The target was an N-acetyltransferase from Cryobacterium, possibly a single domain of it: MAHEFAHEPDDRRYTLRVDGQLACIVDYAINGNIIALTRTYTQPPQRGHGYAAELVEFAVTDIEATTDYRIVSSCWYVSAWFERHPERTGLLAR

The starting binder was a nanobody of 126 residues: EVQLVESGGGLVQPGGSLRLSCAASGRTSDLLFMAWFRQAPGQEREFVAGIYVEKGPTLYADSVRGRFTNSRDNSKNTLYLQMNSLRAEDTAVYYCAAKEYTDGSYSLGESGMNYWGQGTLVTVSS

Computed backbone of the complex, before any changes:
């Protein structure tokens, strides 16, 4: 399966496409030096494959690599993701 | 422009190891991301592992996480893929790819890469 991760800043989101079909979205909002990850959505037929976890990993890593923003988790799924990845919690805002 | 040359492919038994190299030359200072993709016969090219050039964090496909390690030697402009615990399903042509910085939307999938190597064949056979 071809997984394509993308950053779409005009729409303030990260996306995952699987075999050309949009599978998962992470939305964000930026305020100052904070980036809030506000919504995680997986298309119903695409659920159960771990796509949201893959996309959050991509988004967090891209933010780390390309910005100095601190991350705020404003979404249950993203909060749970950081609980499972405590080594990445240094990227969170206070 | 950027040129990418892969090496290190070969035949290996299941459970074995190989290390792939990708030498980059040309205008490498504008790169955002370098990556390995692979293509098995009859399949689409798929992402394997990648590294952000400036700060160095890495991404891995779930199928290779824990078995493959991506690294880069900045002094030689060389991307490495250490492949351990190889399986038959890892058999593929492995491609090095690179992506330039952009202000707008970008993809780290196949369609988002600006430069490609010619590939190196890895065969894992029992």
């Amino acid at each position: 399966m071809a997984h394509e991760f993308a950053h779409e800043p005009d729409d303030r989101r990260y996306t995952l496409r699987v075999d050309g079909q949009l599978a998962c979205i992470v939305d964000y909002a930026i305020n100052g030096n904070i980036i809030a990850l506000t919504r995680t959505y997986t298309q119903p037929p695409q659920r159960g494959h771990g796509y949201a976890a893959e996309l959050v990993e991509f988004a967090v890593t891209d933010i780390e690599a390309t910005t100095d923003y601190r991350i705020v988790s404003s979404c249950w799924y993203v909060s749970a993701w950081f609980e499972r990845h405590p080594e990445r919690t240094g990227l969170l805002a206070r | 422009e950027v040129q990418l040359v892969e090496s290190g492919g070969g035949l290996v038994q299941p459970g074995g190891s190989l290390r792939l190299s990708c030498a980059a030359s040309g205008r490498t200072s504008d790169l955002l991301f370098m990556a390995w993709f692979r293509q098995a016969p009859g399949q689409e090219r798929e992402f394997v592992a990648g590294i952000y050039v400036e700060k160095g964090p890495t991404l891995y496909a779930d199928s290779v996480r824990g078995r493959f390690t991506n690294s880069r030697d900045n002094s030689k402009n060389t991307l490495y893929l250490q492949m351990n615990s190889l399986r038959a399903e890892d058999t593929a042509v492995y491609y090095c790819a690179a992506k330039e910085y952009t202000d707008g939307s970008y993809s780290l999938g196949e369609s988002g890469m600006n430069y490609w190597g010619q590939g190196t064949l890895v065969t894992v056979s029992s």

Residues are numbered sequentially along each chain, not by an antibody scheme. Every structure and binding outcome here was predicted by computation, and none was measured.

The site paired a target strand, His3 to His7, with a helical face running from Glu54 to Thr66. The nanobody's CDR2 loop covered the helix with Tyr52, Pro57 and Leu59, while its Lys55 formed a salt bridge with target Asp68. CDR3 followed the strand, with binder Tyr106 and Leu108 making backbone hydrogen bonds to target His7 and Phe5, respectively. Each variant was built on the best design so far, called the parent sequence.

## Positions 52 and 59

With valine in place of Tyr52 and tyrosine in place of Leu59, the nanobody was predicted to be a far weaker binder. In CDR2, Tyr52 had lain against target Thr61, Asp62, Ala65 and Thr66, hydrogen bonding to Asp62, while Leu59 met target Glu57, Phe58 and Thr61. The variant could not be placed reliably on the target. Losing one ring or crowding in another could have been responsible.

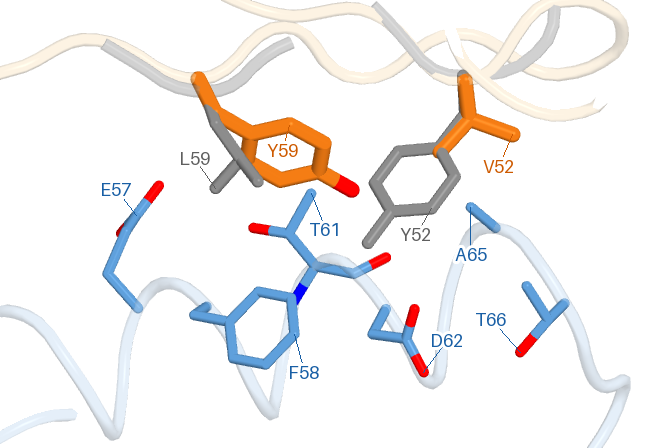
Valine at 52 and tyrosine at 59 are overlaid on the earlier pose, with old side chains gray, new ones orange and target residues, including Phe58, Thr61 and Asp62, blue. Dashes in these pictures mark polar contacts in a single prediction; a bond that most other predictions lack is treated as absent in the text.

## Position 99

Owing to leucine in place of Lys99, the modeled complex strengthened. Neither side chain at this CDR3 position kept steady contact with the target, and some contacts elsewhere disappeared, including the hydrogen bond from binder Ser111 to target Glu4. The contacts did not explain the gain. Leu99 was carried forward.

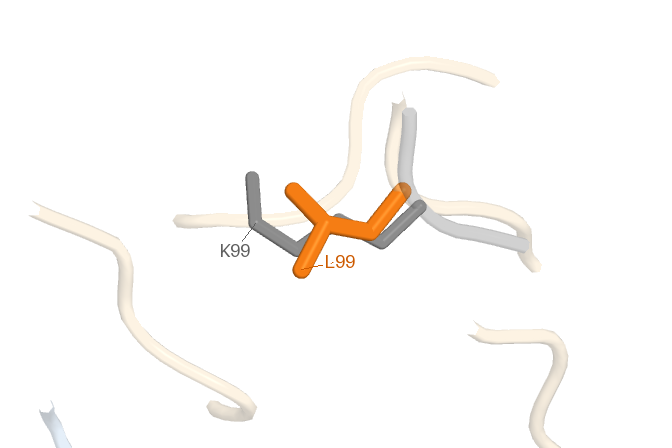
Leucine replaces Lys99, with no target residue near enough to draw.

## Positions 106 and 107

Calculations indicated that tryptophan in place of Tyr106, with methionine in place of Ser107, disfavored complex formation. Tryptophan kept the hydrogen bonds to target His7 and Asp62, but leaned on Phe58 and Asp62 instead of His7. Its CDR3 neighbor, methionine, touched target Glu4 and Ala6 but lacked serine's hydrogen bond to Glu4. That loss may have mattered, though the changes were not separated.

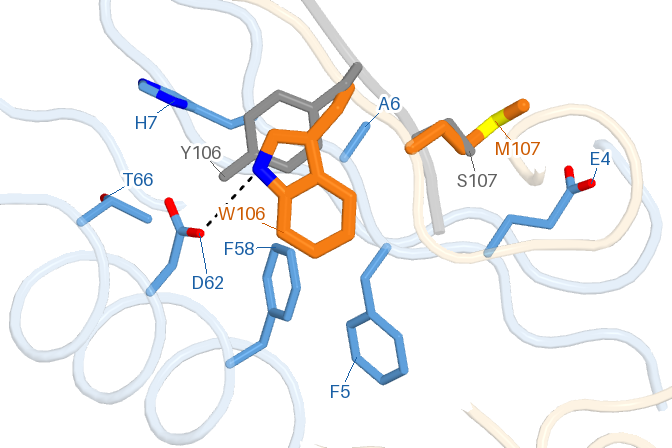
Tryptophan at 106 and methionine at 107 appear with target residues including Glu4, His7, Phe58 and Asp62.

## Positions 107 and 111

Alanine in place of Ser107 and proline in place of Ser111 together seemed unfavorable to predicted binding. Alanine rested against target Glu4 and Ala6, with no hydroxyl to bond to Glu4. Position 111 only grazed Glu4 before and after. Either the missing hydroxyl or a CDR3 stiffened by proline might account for the decline.

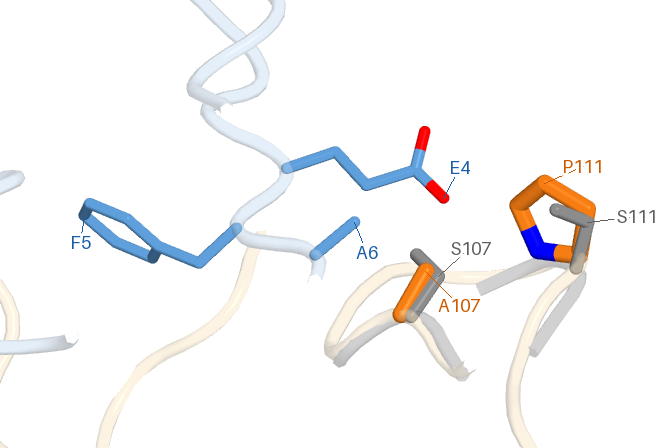
Alanine at 107 and proline at 111 are shown beside target Glu4, Phe5 and Ala6.

## Position 106

Predicted affinity with leucine in place of Tyr106 turned out much lower, and no dependable binding arrangement emerged. Tyrosine had linked both parts of the site, pairing with target His7 on the strand and hydrogen bonding to Asp62 on the helix. Leucine, shorter and nonpolar, probably could not bridge them.

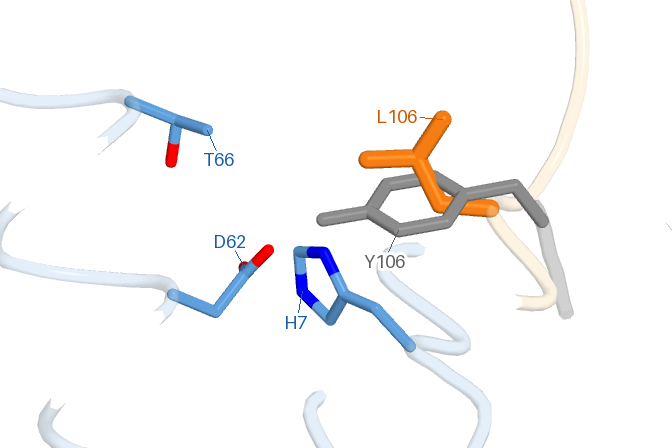
Leucine replacing Tyr106 is overlaid on the earlier pose, near target His7, Asp62 and Thr66.

## Position 113

The variant with phenylalanine in place of Met113 was a stronger binder in the model. Neither residue held a steady target contact, but other parts of CDR3 gained some: Ser105 met target Pro9, and Tyr106 settled against target Phe58 and Asp62. Binder Tyr52 and Ser107 lost their hydrogen bonds to target Asp62 and Glu4, respectively. Phe113 may have helped indirectly by shaping the loop, and it joined the parent sequence.

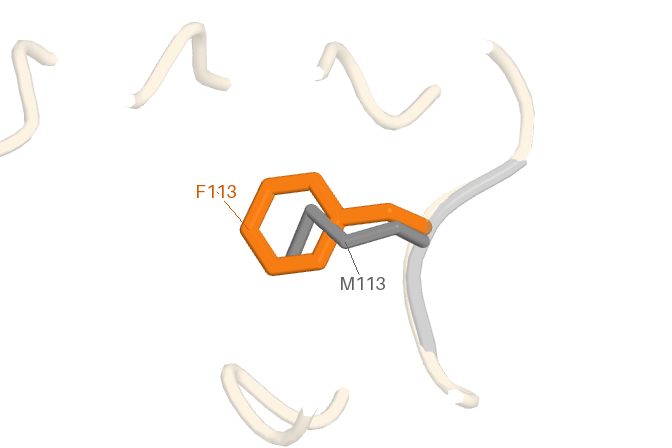
Phenylalanine replaces Met113, too far from the target for any of its residues to appear.

## Positions 32 and 57

With phenylalanine in place of Leu32 and asparagine in place of Pro57, the predicted complex strengthened greatly. In CDR1, the larger Phe32 rested on target Thr66, which leucine had scarcely reached. In CDR2, proline had lain against target Glu64 and Ala65; asparagine kept the Ala65 contact and donated a hydrogen bond to Glu64. Either change could have contributed, and both were kept.

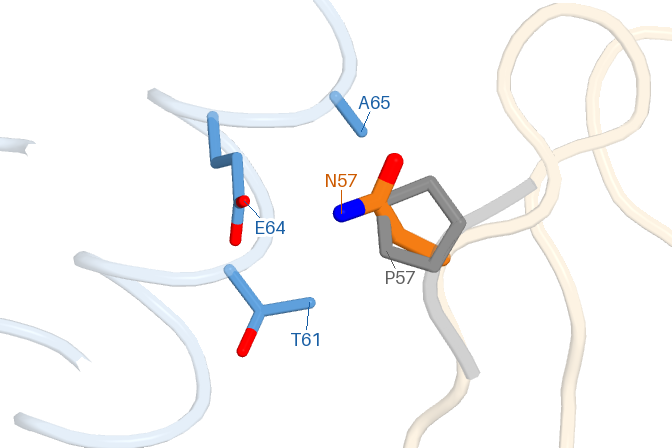
Asparagine replaces Pro57 beside target Thr61, Glu64 and Ala65.

## Position 108

Calculations indicated that histidine in place of Leu108 strongly disfavored complex formation. Leucine had paired with the backbone of target Phe5 and nestled against Phe58. The nanobody now shifted, leaving histidine just brushing target Ser74 and taking binder Tyr52 off target Thr61. A polar ring was probably a poor match for this hydrophobic patch.

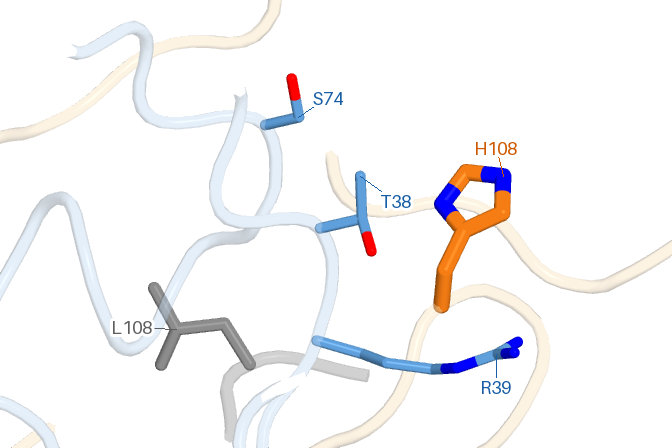
Histidine replaces Leu108 near target Thr38, Arg39 and Ser74, with the old binder overlaid on the new pose.

## Position 58

Glycine in place of Thr58 seemed inconsequential for predicted binding. Both residues at this CDR2 position only skimmed target Thr61, so there was apparently little to lose. Binder Tyr52 regained its hydrogen bond to target Asp62 without evident net benefit, and the parent sequence kept threonine.

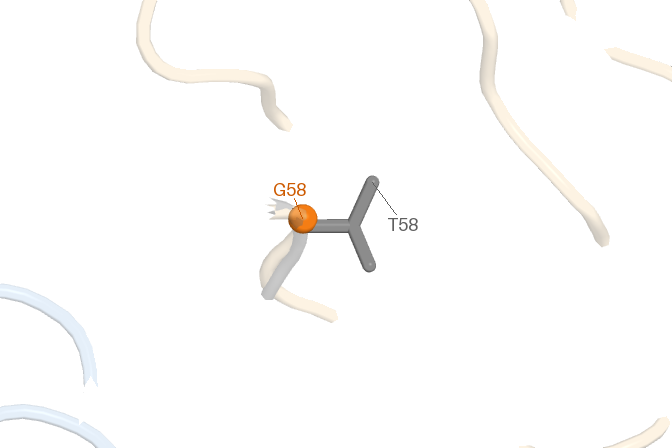
Glycine replaces Thr58, with no target residue close enough to show.

## Position 57

Computed affinity with proline in place of Asn57 turned out lower. Proline touched target Thr61, Glu64 and Ala65 but could not hydrogen bond to Glu64, and binder Lys55 lost its bond to that residue's backbone. Since Phe32 stayed, this reversal showed that the earlier change at 57 had contributed in its own right. Proline's rigid backbone may have held CDR2 in a less suitable shape.

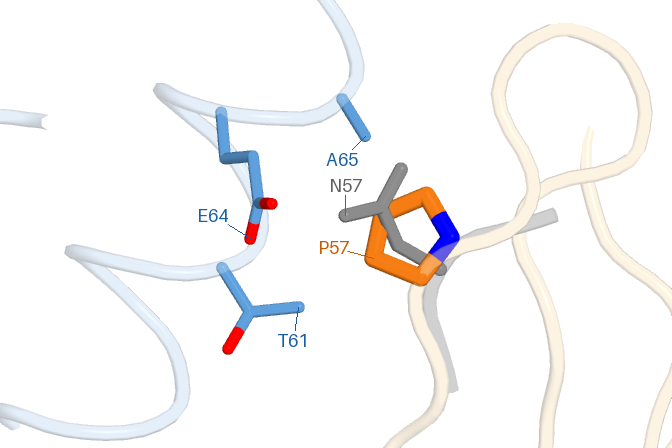
Proline replaces Asn57 next to target Thr61, Glu64 and Ala65.

## Position 109

The variant with serine in place of Gly109 was predicted to be about as effective a binder as the parent sequence. Glycine had hardly reached target Glu4 and Phe5, whereas serine lay against Glu4. Binder Leu108 gained packing with target Phe5, but framework Glu44 came near the similarly charged target Glu4. These effects may have offset each other, and glycine stayed.

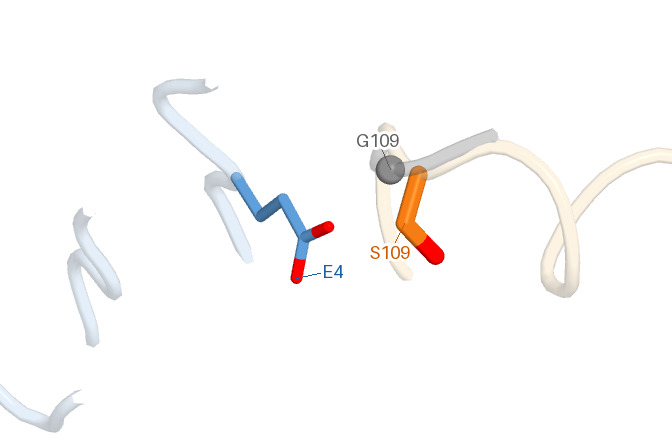
Serine replaces Gly109 beside target Glu4.

## Position 58 again

With leucine in place of Thr58, the modeled complex held about as well as before. Like threonine and glycine, leucine made only glancing contact with target Thr61, suggesting that this side chain had little part in the interface. The change was not kept.

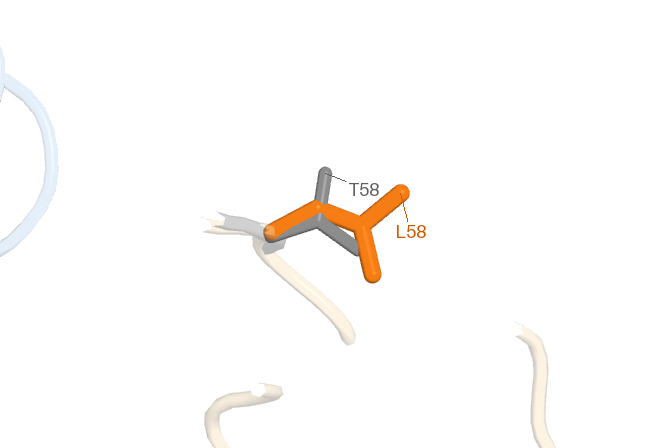
Leucine replaces Thr58, with no target residue within drawing range.

## Positions 57 and 109

Calculations indicated that isoleucine in place of Asn57, with serine in place of Gly109, was roughly neutral toward complex formation. Isoleucine contacted target Glu64 and Ala65 without asparagine's hydrogen bond, serine again met target Glu4, and binder Tyr52 lost contact with target Thr61. As Ser109 alone had been neutral, that hydrogen bond looked dispensable, and avoiding proline perhaps mattered more. Neither change was adopted.

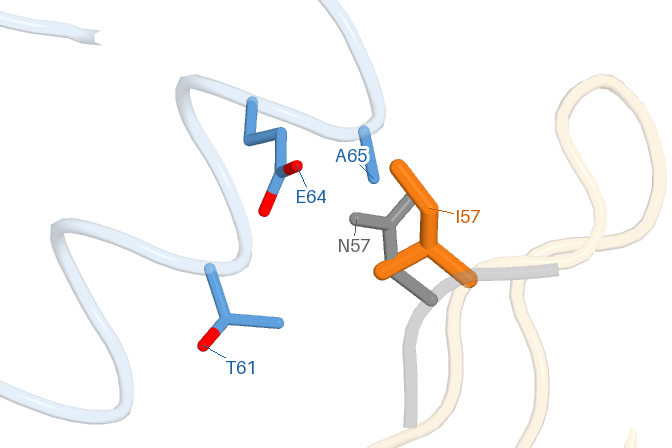
Isoleucine replaces Asn57 near target Thr61, Glu64 and Ala65.

## Position 52

Serine in place of Tyr52 appeared highly unfavorable to predicted binding, and the model found no trustworthy placement for the nanobody. Tyrosine had covered target Thr61, Asp62, Ala65 and Thr66. Serine retained a hydroxyl but none of that reach. Together with the earlier valine variant, this suggested that the helix called for a broad side chain here.

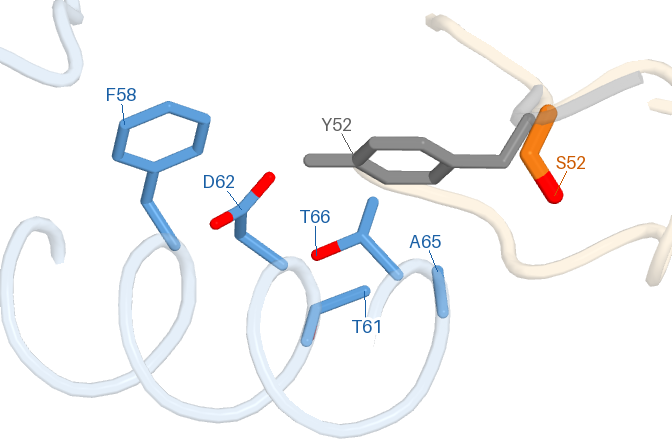
Serine replacing Tyr52 is overlaid on the earlier pose, with target Phe58, Thr61, Asp62, Ala65 and Thr66.

## Positions 105 and 108

Predicted affinity with glycine in place of Ser105 and phenylalanine in place of Leu108 turned out lower. Serine had rested on target Pro9, while glycine only brushed Pro9 and His7. Phenylalanine preserved leucine's contacts with target Phe5 and Phe58. However, binder Gly104 lost its backbone hydrogen bond to target His7, and Tyr52 and Tyr106 came away from target Thr61 and Phe58, respectively. Either change might have unsettled the fit.

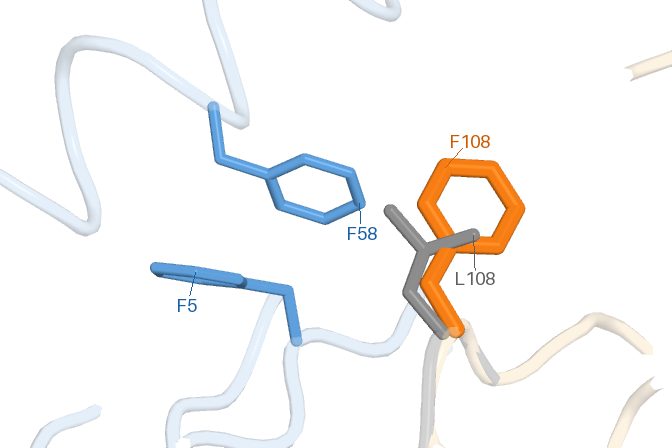
Phenylalanine replaces Leu108 in the double variant, beside target Phe5 and Phe58.

## Position 108 again

Owing to phenylalanine in place of Leu108, this time alone, the modeled complex weakened. Contacts with target Phe5 and Phe58 survived, and binder Tyr52 and Tyr106 gained hydrogen bonds. Yet binder Tyr52, Gly104 and Ser105 lost their respective contacts with target Thr61, His7 and Pro9. The bulkier ring was enough to cause a decline, perhaps by nudging the loops out of position.

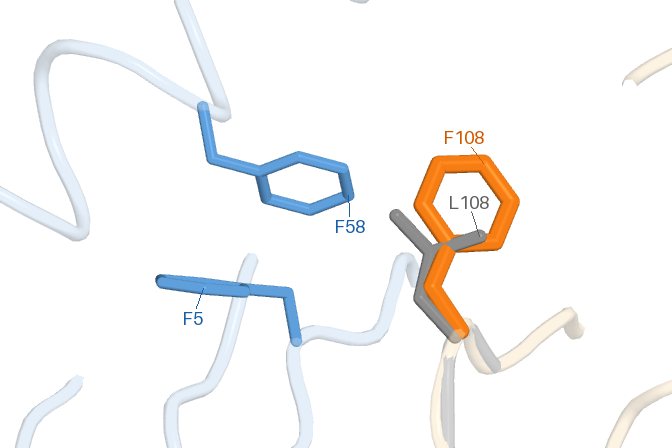
Phenylalanine alone replaces Leu108, next to target Phe5 and Phe58.

## What this target wants

The best design, predicted to bind far better than the start, carried Phe32, Asn57, Leu99 and Phe113: EVQLVESGGGLVQPGGSLRLSCAASGRTSDLFFMAWFRQAPGQEREFVAGIYVEKGNTLYADSVRGRFTNSRDNSKNTLYLQMNSLRAEDTAVYYCAALEYTDGSYSLGESGFNYWGQGTLVTVSS

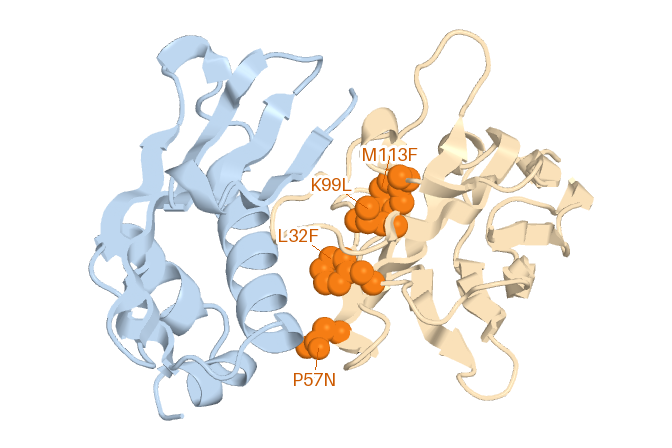
The final complex shows the target in pale blue and the binder in pale orange, with side chains that differ from the start as orange spheres.

The predictions favored an interface carried by binder Tyr52, Tyr106 and Leu108: a broad ring against the helix, an aromatic hydrogen bond donor bridging strand and helix, and a medium-sized aliphatic side chain against target Phe58. Near the helix's end, they favored asparagine at binder position 57 and tolerated isoleucine. Phe32 added contact with target Thr66, though its own share of the gain remained uncertain. Leu99 and Phe113 each helped without steady target contact, while positions 58 and 109 accepted the changes tried.

The predictions argued most strongly against a small residue at 52, leucine at 106 and histidine at 108. They also disfavored proline at 57, phenylalanine at 108 and both paired changes that removed Ser107.